# Mutating a nanobody against a MutT/NUDIX-like protein

Target, a MutT/NUDIX-like protein: MARTEYYDDPDAPVPNSVVVAATAAVLDEQGRLLLQQRADNGLWAMPGGVMEMTESLPHAAAREAFEETGYEVEVTGLVGTYTDARHVIAYSNGQVRRQFNVCFRARVVGGGLAVSEESRQVGWFTPEEAAGLEMHHTQRLRVEHAFGQGAPYTG

Starting nanobody binder: QVQLVESGGGSVQAGGSLRLSCAASGVTRHVNAMGWFRQAPGKQREFVAAIQRIDGRTYYADSVKGRFTITRDNAKNTMYLQMDSLKPEDTAVYYCNADAEFAGDFPEDYWGQGTQVTVSS

Here is the predicted structure of the unmutated complex.
């Protein structure tokens, strides 16, 4: 569907739908974060995707981590909520979508690296290494919060 | 990394029917919506119909409501457009479209190469 992305744009159309998605901030014992390089555009991101009709958001985060990286993970907490009204996606069929993302903290409990066809590569990154990677601005924000030590972000 | 292949185009007389197919391959599990657009000679590409993956909700341009029906076979990753009561003004190249959303926040669009539909009076 043809679409236009708006961020902080006063000309953005009025939203009329919400897409619900989850992100998994999977950290190892060394404080490194699991990231994948998307095959379609080369940008780096945490595992994640849209919540299916029959699952919870924590389940979606764990499922996406497994499907995208091969790691089985356990959700251990909340990194933050991301419902920024400035981010709007308009589709040619009249839908105007807002993103609704919840980022969970998680740890590996099983499985092992299996790079899916969705990724060029998957790796574990320190905060310094991750700062050098190319990311969509929404991913950059969540990654910065995932390395943080404070209360969950309330966005 | 999502590939779309249209089929089912052709020539038909006014009042006739055609069924278009769009087969999706590659990383299809992140596809949020699929749809059809069309472009007649000398005109801009226009929206025809779309179907959402998550809830199956459908959308139609006013010019085709009641005549066209979009469906999706999730097992085959194939979308169909049943076109009934065809009119000469439905003549166009029809394009399959999909949007995919990885990590839940940065969608990409994918397009097929198009299939010709010709409706003669």
């Amino acid at each position: 569907m043809a679409r236009t992305e708006y961020y902080d744009d006063p000309d953005a159309p009025v939203p009329n739908s919400v897409v619900v998605a989850a992100t998994a901030a999977v950290l190892d014992e060394q404080g490194r974060l699991l990231l994948q390089q998307r095959a379609d555009n080369g940008l780096w991101a945490m595992p994640g995707g849209v919540m299916e009709m029959t699952e919870s958001l924590p389940h979606a985060a764990a499922r996406e981590a497994f499907e995208e990286t091969g790691y089985e993970v356990e959700v251990t907490g909340l990194v933050g909520t991301y419902t920024d009204a400035r981010h709007v996606i308009a589709y040619s069929n009249g839908q105007v979508r807002r993103q609704f993302n919840v980022c969970f903290r998680a740890r590996v409990v099983g499985g092992g690296l299996a790079v899916s066809e969705e990724s060029r590569q998957v790796g574990w990154f320190t905060p310094e290494e991750a700062a050098g990677l190319e990311m969509h601005h929404t991913q950059r924000l969540r990654v910065e919060h995932a390395f943080g030590q404070g209360a969950p972000y309330t966005g | 990394q999502v590939q779309l292949v249209e089929s089912g185009g052709g020539s038909v007389q006014a009042g006739g029917s055609l069924r278009l197919s769009c087969a999706a391959s590659g990383v299809t599990r992140h596809v949020n919506a699929m749809g059809w657009f069309r472009q007649a000679p000398g005109k801009q590409r226009e929206f025809v119909a779309a179907i959402q993956r998550i809830d199956g909700r459908t959308y139609y341009a006013d010019s085709v409501k009641g005549r066209f029906t979009i469906t999706r076979d999730n097992a085959k990753n194939t979308m169909y457009l049943q076109m009934d009561s065809l009119k000469p003004e439905d003549t166009a190249v029809y394009y399959c479209n999909a949007d995919a959303e990885f990590a839940g926040d940065f969608p990409e669009d994918y397009w097929g190469q198009g299939t010709q539909v010709t409706v003669s009076s």

The target site includes an acidic patch (Glu64, Glu67, Glu68, Glu118), basic Arg38 and Arg97, and strands bearing Val19, Val50 and Tyr91. Numbering is sequential along each chain, not by antibody convention. All structures and binding outcomes here are computed, not measured.

Each variant modifies the current lead, initially the starting nanobody. Mutated residues belong to the binder, and their contact partners to the target.

## Glu101 to Lys and Ala103 to Met

In CDR3, Glu101 grazes target Val19, Arg97 and Gln99, while Ala103 hydrogen-bonds to Gly48, backbone to backbone. Do these mutations compromise recognition?

Result: Yes, predicted recognition is compromised. No reliable pose emerges, so contacts cannot show whether the charge reversal or the added bulk is responsible.

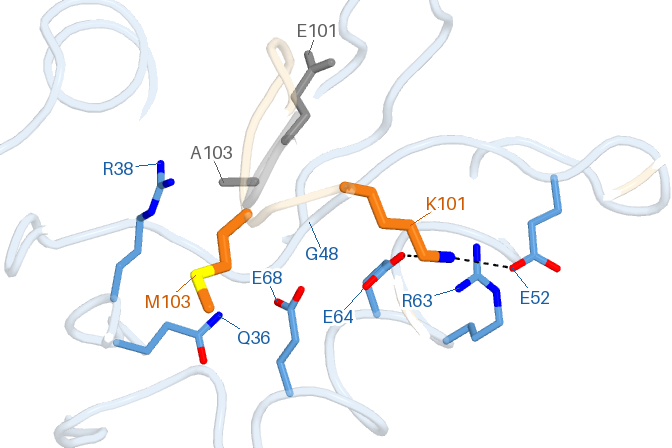
Ala103 to Met and Glu101 to Lys near target Gly48, Glu64 and Glu68, with old side chains gray, new ones orange and target residues blue. In every panel, a dashed line is a polar contact in that particular model; only those that persist from model to model count as bonds in the text.

## Arg29 to Val and Phe106 to Tyr

Arg29 in CDR1 forms salt bridges across the acidic patch. Phe106 in CDR3 rests against target Arg38 and His136. What happens to complex formation?

Result: It is predicted to be disfavoured. The binder cannot be placed with confidence. Losing the salt bridges is a plausible cause, though the tyrosine may contribute.

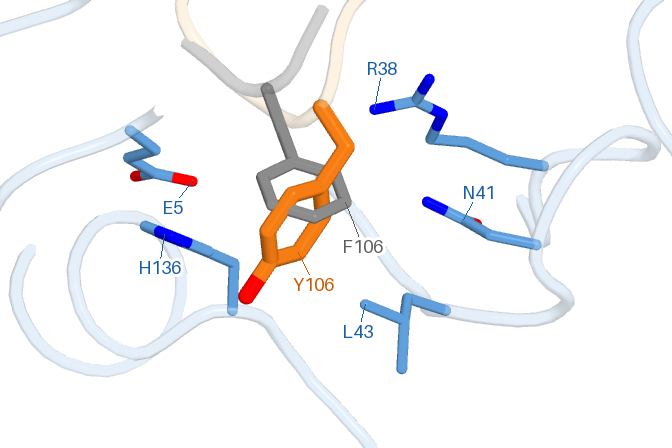
Phe106 to Tyr near target Arg38, Asn41 and His136.

## Tyr59 to Arg and Phe102 to Leu

Tyr59 in CDR2 lies against target Asn93 and Gln95, and Phe102 in CDR3 against Arg38, Asp40 and Glu118. Does this variant bind more tightly than the current lead?

Result: No, predicted binding is essentially unchanged, and the lead stays. Arg59 hydrogen-bonds to the Asn93 backbone and meets Gly94, while Leu102 only brushes Arg38. The gain and loss may cancel.

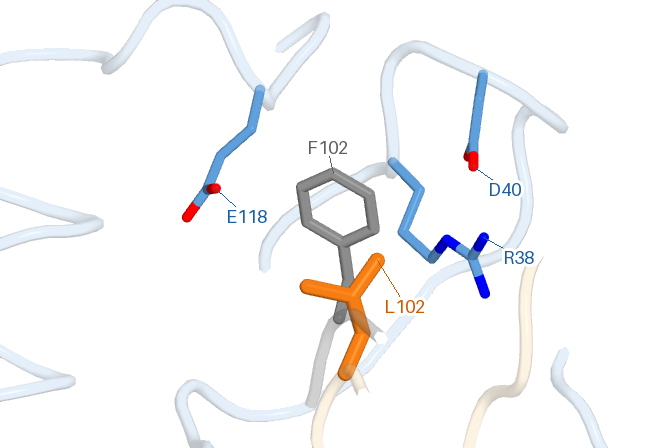
Phe102 to Leu near target Arg38, Asp40 and Glu118.

## Ala33 to Glu and Tyr110 to Arg

Ala33 in CDR1 lightly touches target Met1 and Arg97, and Tyr110 in CDR3 skims Asp40. Is binding worse or better?

Result: Neither; modelled binding is about the same, and neither mutation is kept. Glu33 gains a salt bridge to Arg97 and hydrogen bonds to Asn93 and Gln95, while Arg110 stays peripheral. The cost of stripping water from glutamate may offset its new bonds.

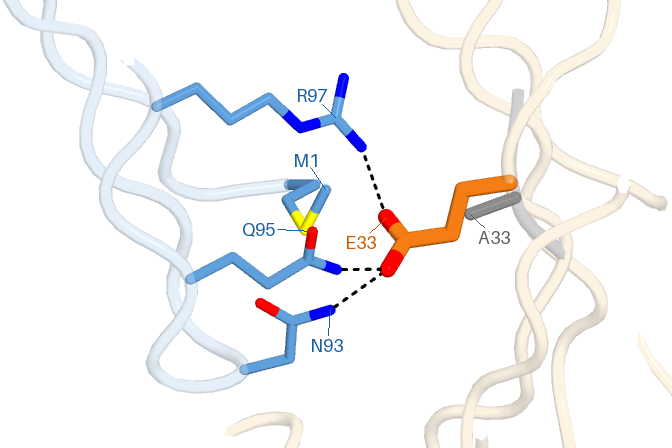
Ala33 to Glu near target Asn93, Gln95 and Arg97.

## Arg29 to Val and Asp105 to Ile

Arg29 pairs with the acidic patch. Asp105 in CDR3 forms a salt bridge with target Arg142 and hydrogen bonds with Thr138 and Gln139. Can I order this variant without worrying about losing binding?

Result: No, binding is expected to drop. There is no dependable pose, but neither hydrocarbon side chain can reproduce those polar interactions, which may explain the loss.

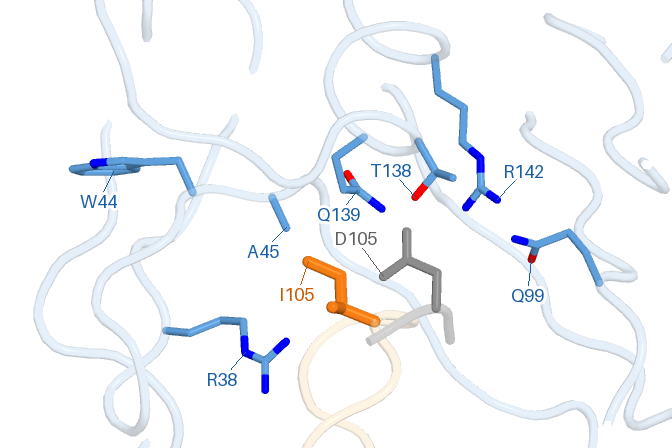
Asp105 to Ile near target Thr138, Gln139 and Arg142.

## Arg29 to Ser and Gly104 to Arg

Arg29 engages the target's glutamates, while Gly104 in CDR3 sits close to target Ala21, Gly48 and Gly49. Do these mutations compromise recognition?

Result: Yes, computed recognition suffers, and the pose is uncertain. Net charge is preserved, which suggests that the charge's location matters, or that arginine lacks room where glycine fits.

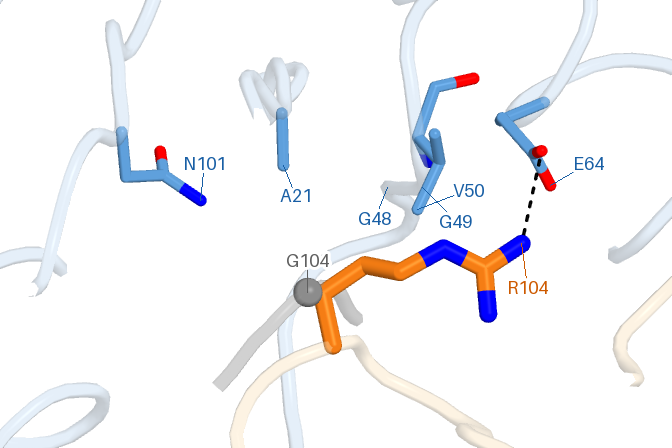
Gly104 to Arg near target Ala21, Gly48 and Gly49.

## Arg53 to Pro and Phe106 to Trp

Arg53 in CDR2 forms a salt bridge with target Glu52, and Phe106 contacts Arg38 and His136. What do you predict for complex formation?

Result: It is predicted to be disfavoured, with no trustworthy pose. Proline removes a charge and restricts the backbone, while tryptophan needs more space. Either could be responsible.

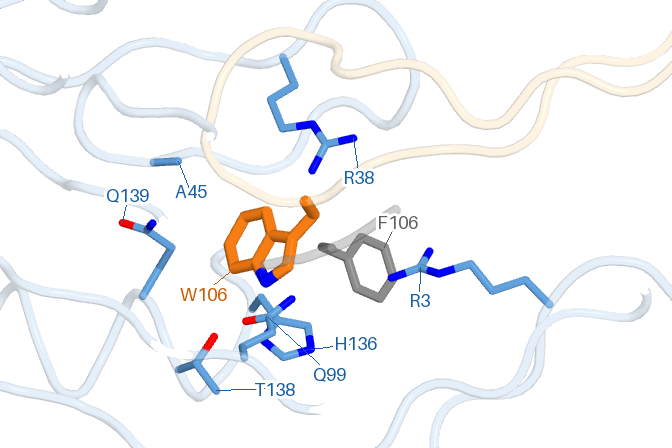
Phe106 to Trp near target Arg38, His136 and Gln139.

## His30 to Arg and Pro107 to Val

His30 in CDR1 hydrogen-bonds to target Glu68 and Glu118. The backbone of Pro107 in CDR3 hydrogen-bonds to Arg3. Does this variant bind more tightly than the current lead?

Result: Yes, it is predicted to bind more tightly and becomes the current lead. Arg30 forms salt bridges with Glu64, Glu68 and Glu118 and hydrogen-bonds to the Gly48 backbone. Val107 leans on Arg38, and its backbone hydrogen-bonds to Tyr91. A long, positive side chain plausibly suits the acidic patch, although neither mutation is tested alone.

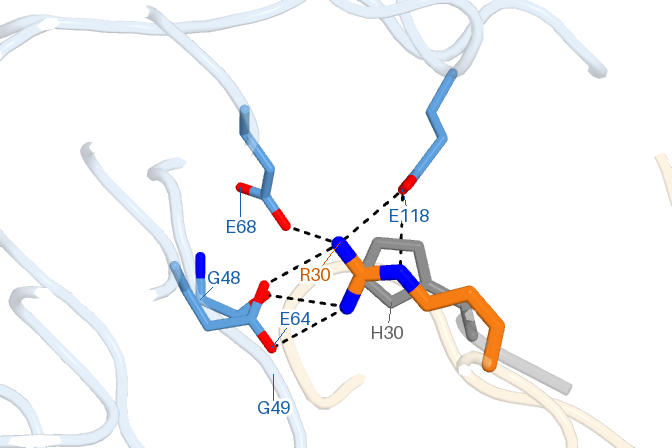
His30 to Arg near target Gly48, Glu64, Glu68 and Glu118.

## Arg29 to Thr and Asp105 to Asn

Arg29 now pairs with target Glu67 and Glu118, while Asp105 still engages Thr138, Gln139 and Arg142. Is binding worse or better?

Result: Far worse, by prediction. Thr29 makes no lasting contact, and Asn105 only grazes Thr138. Removing salt bridges from both loops probably explains the large loss, since asparagine keeps aspartate's shape but not its charge.

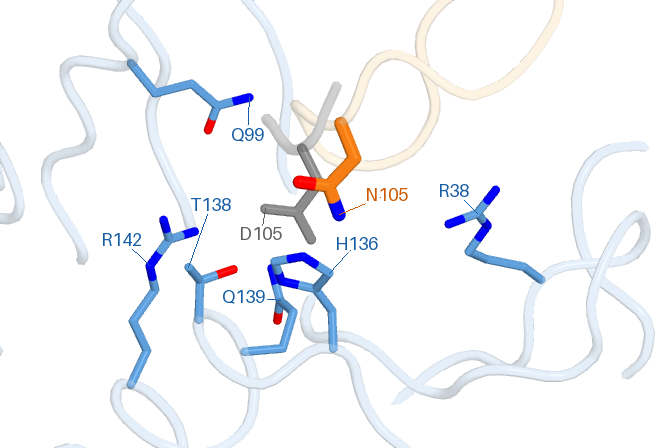
Asp105 to Asn near target Thr138, Gln139 and Arg142.

## Arg29 to Tyr and Glu101 to Tyr

Arg29 bridges to target Glu67 and Glu118. Glu101 lies against Gly49 and Val50, near the similarly charged Glu64. Can I order this variant without risking binding?

Result: No, predicted binding drops. Tyr29 contacts Arg38, Ala39, Asp40 and Glu118, and Tyr101 remains on Gly49 and Val50. New contacts and relief of repulsion apparently fail to repay the lost salt bridges.

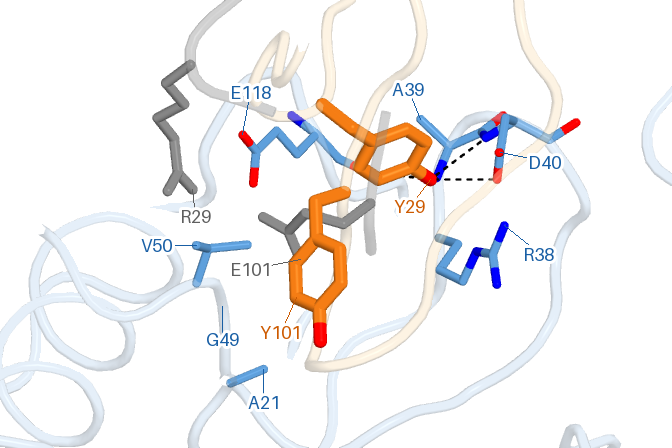
Arg29 to Tyr and Glu101 to Tyr near target Arg38, Asp40 and Val50, with the old binder laid onto the new pose.

## Thr28 to Ile and Asn32 to Phe

In CDR1, Thr28 has no persistent target contact, and Asn32 rests on target Arg97. Do these mutations compromise recognition?

Result: No, predicted recognition improves, and this variant becomes the current lead. Phe32 covers Val19 and Val50 as well as Arg97, while Ile28 finds no steady partner. Binder Arg57 and Tyr59 also gain hydrogen bonds to the target's Asn16 backbone. Burying the valines under a ring is a likely benefit, though Ile28 could help indirectly.

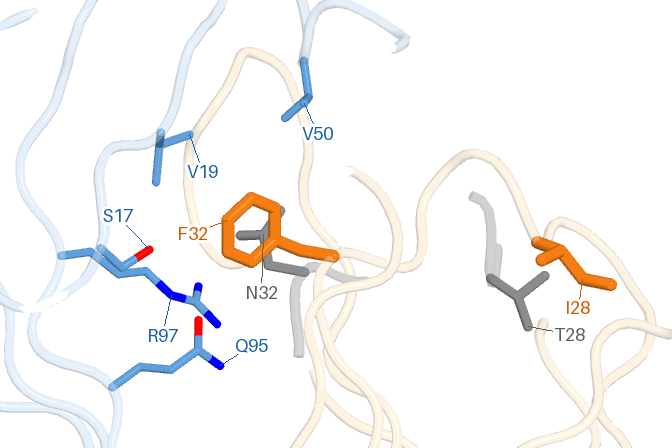
Asn32 to Phe and Thr28 to Ile, with target Val19, Val50 and Arg97.

## Ala33 to Tyr and Phe106 to Gln

Ala33 brushes target Asn93, Gln95 and Arg97, and Phe106 now sits against Tyr91. How does complex formation respond?

Result: It is predicted to be strongly disfavoured. The pose shifts, with Tyr33 on Tyr91 and Gln95, and Gln106 on Arg38 and His136. The hydrogen bonds to target Asn16 disappear. Adding a ring in one loop while removing one from another may unseat the binder.

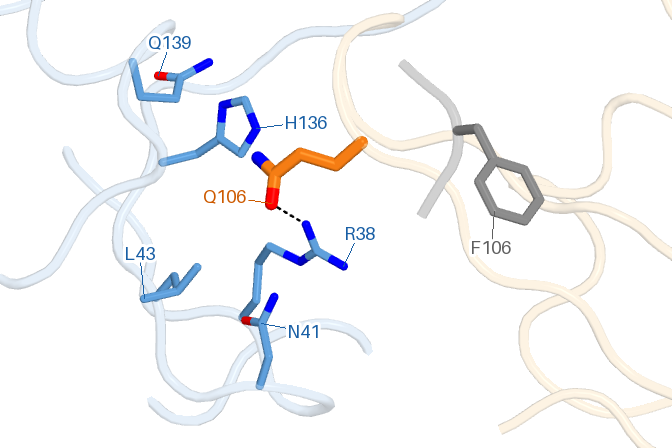
Phe106 to Gln near target Arg38 and His136, with the old binder overlaid on the new pose.

## Phe32 to Leu and Gln52 to Asn

Phe32 covers target Val19, Val50 and Arg97, while Gln52 in CDR2 hydrogen-bonds to Ser17. Does this variant bind more tightly than the current lead?

Result: No; modelled binding is weaker. Leu32 no longer reaches Val19, and Asn52 loses the Ser17 bond. Both mutations keep the general chemistry but shorten the side chain, suggesting that reach matters.

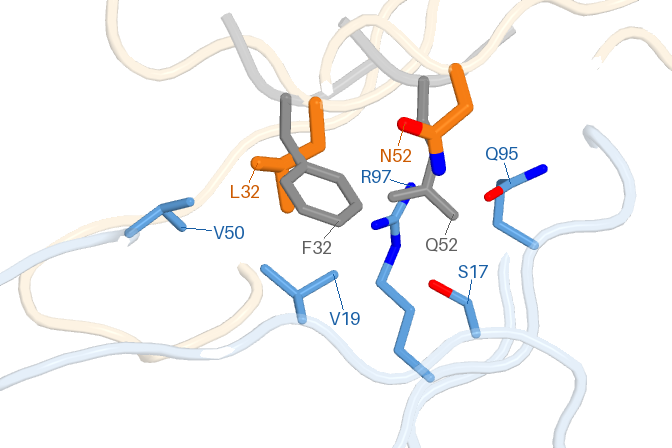
Phe32 to Leu and Gln52 to Asn near target Ser17, Val19 and Val50.

## Gln52 to Asp and Tyr59 to Asn

Gln52 bonds to target Ser17. Tyr59 lies against Asn16 and Gln95 and hydrogen-bonds to the Asn16 backbone. Is binding worse or better?

Result: Worse, as computed. Neither new residue holds a target contact, and binder framework residues Phe37 and Phe47 lose packing on target Ser92 and Asn93, respectively. The shorter side chains probably cannot span the gap.

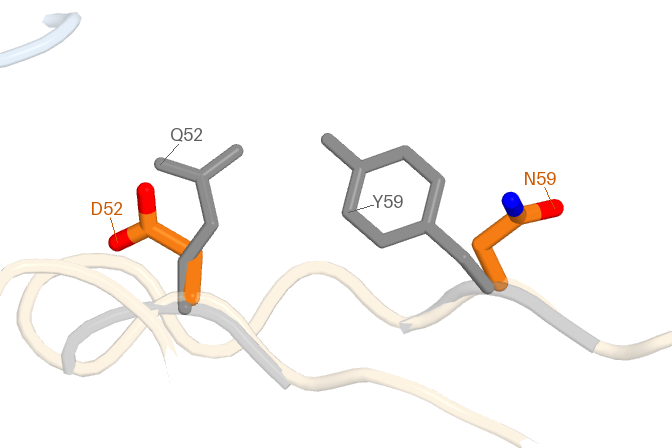
Tyr59 to Asn and Gln52 to Asp, with the old binder laid onto the new pose and no target residue close enough to draw.

## Tyr59 to Phe and Glu108 to Gln

Tyr59 contacts target Asn16 and Gln95, with a hydrogen bond to the former. Glu108 in CDR3 has no steady partner. Can I order this variant without worrying about losing binding?

Result: Yes, binding is expected to improve, and this becomes the current lead. Phe59 keeps the packing without the hydrogen bond, Gln108 remains unengaged, and binder Gln52 gains a hydrogen bond to target Gln95. These contacts do not clearly explain the gain; removing a negative charge might help against this partly acidic site.

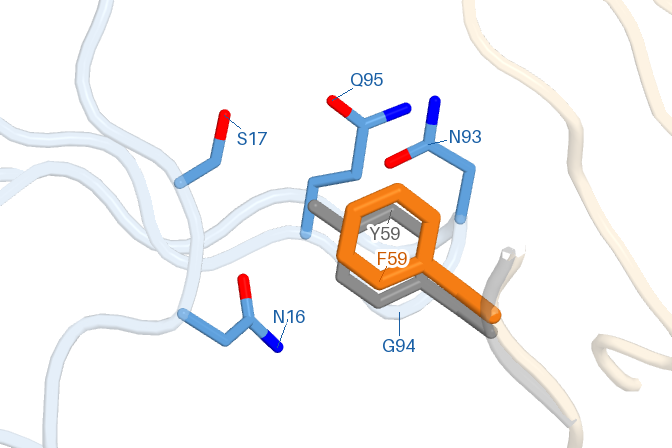
Tyr59 to Phe near target Asn16 and Gln95.

## Asp99 to Ser and Phe106 to Trp

Asp99 in CDR3 touches target Met1, hydrogen-bonds to Asn93 and forms a salt bridge with Arg97. Phe106 nestles against Val19, Tyr91 and Arg97. What do you predict for complex formation?

Result: It is predicted to be strongly disfavoured. Ser99 only skims Asn93, while Trp106 keeps Tyr91 and Arg97 but trades Val19 for Gln95. The lost salt bridge and altered ring fit may both contribute.

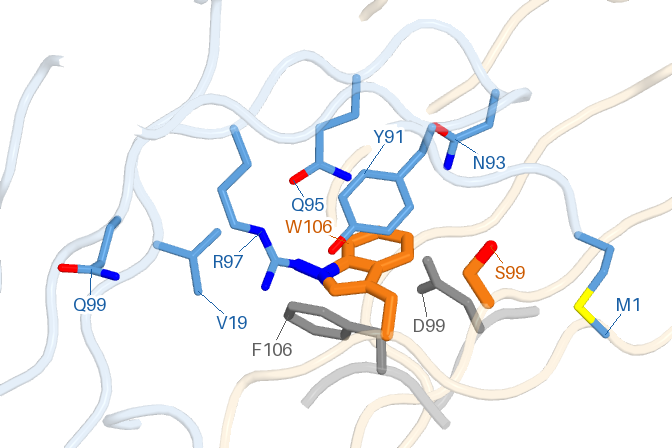
Phe106 to Trp and Asp99 to Ser near target Val19, Tyr91, Asn93 and Arg97.

## Arg29 to Leu and Asp55 to Tyr

Arg29 forms a salt bridge with target Glu67, close to the similarly charged Arg63. Asp55 in CDR2 grazes Met53. Does this variant bind more tightly than the current lead?

Result: No; predicted binding is much weaker. The pose shifts, placing Leu29 against Arg38 and Asp40, and Tyr55 against Val19 and Met53. Binder Phe47 loses its packing on target Asn93 and Gly94. The new packing seems a poor exchange for a charged anchor.

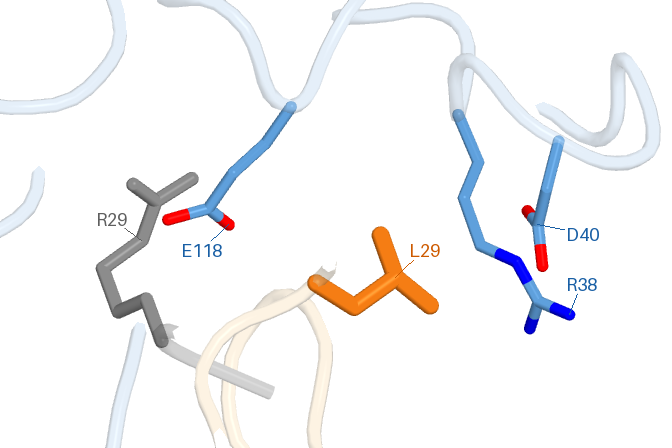
Arg29 to Leu near target Arg38, Asp40 and Glu118, with the old binder overlaid on the new pose.

## The final design and the target's preferences

The best design carries Thr28 to Ile, His30 to Arg, Asn32 to Phe, Tyr59 to Phe, Pro107 to Val and Glu108 to Gln. It is predicted to bind far better than the start, with a confidently modelled interface.

Final sequence: QVQLVESGGGSVQAGGSLRLSCAASGVIRRVFAMGWFRQAPGKQREFVAAIQRIDGRTFYADSVKGRFTITRDNAKNTMYLQMDSLKPEDTAVYYCNADAEFAGDFVQDYWGQGTQVTVSS

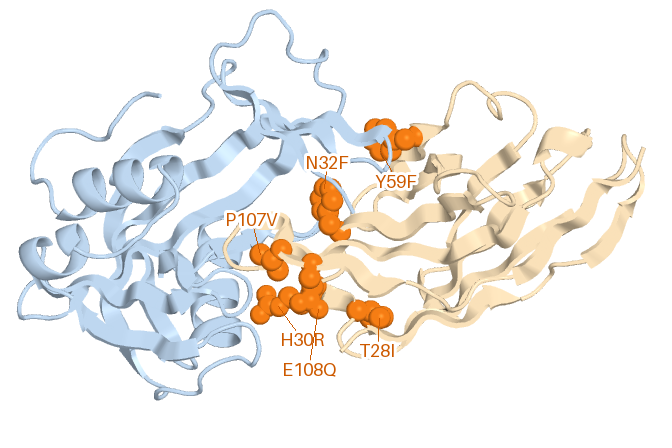
The final complex, with the target pale blue, the binder pale orange and side chains that differ from the start as orange spheres.

Because the mutations come in pairs, preferences at single positions are inferences. The predictions favour arginines at binder positions 29 and 30, facing the target's acidic patch. They also favour keeping binder Asp99 against target Arg97, binder Arg53 against target Glu52, and binder Asp105 near target arginines, finally Arg3 and Arg38.

For packing, they favour phenylalanine at binder positions 32 and 106, over the surface formed by target Val19, Val50, Tyr91 and Arg97, and at position 59, against Asn16 and Gln95. Binder Gln52 supplies the length to hydrogen-bond with target Ser17 and Gln95.

The predictions argue against neutralising binder Arg29, Asp99 or Asp105, shortening Gln52, or replacing Phe106, even with another aromatic residue. Every variant that does so fares worse, even when it gains new contacts.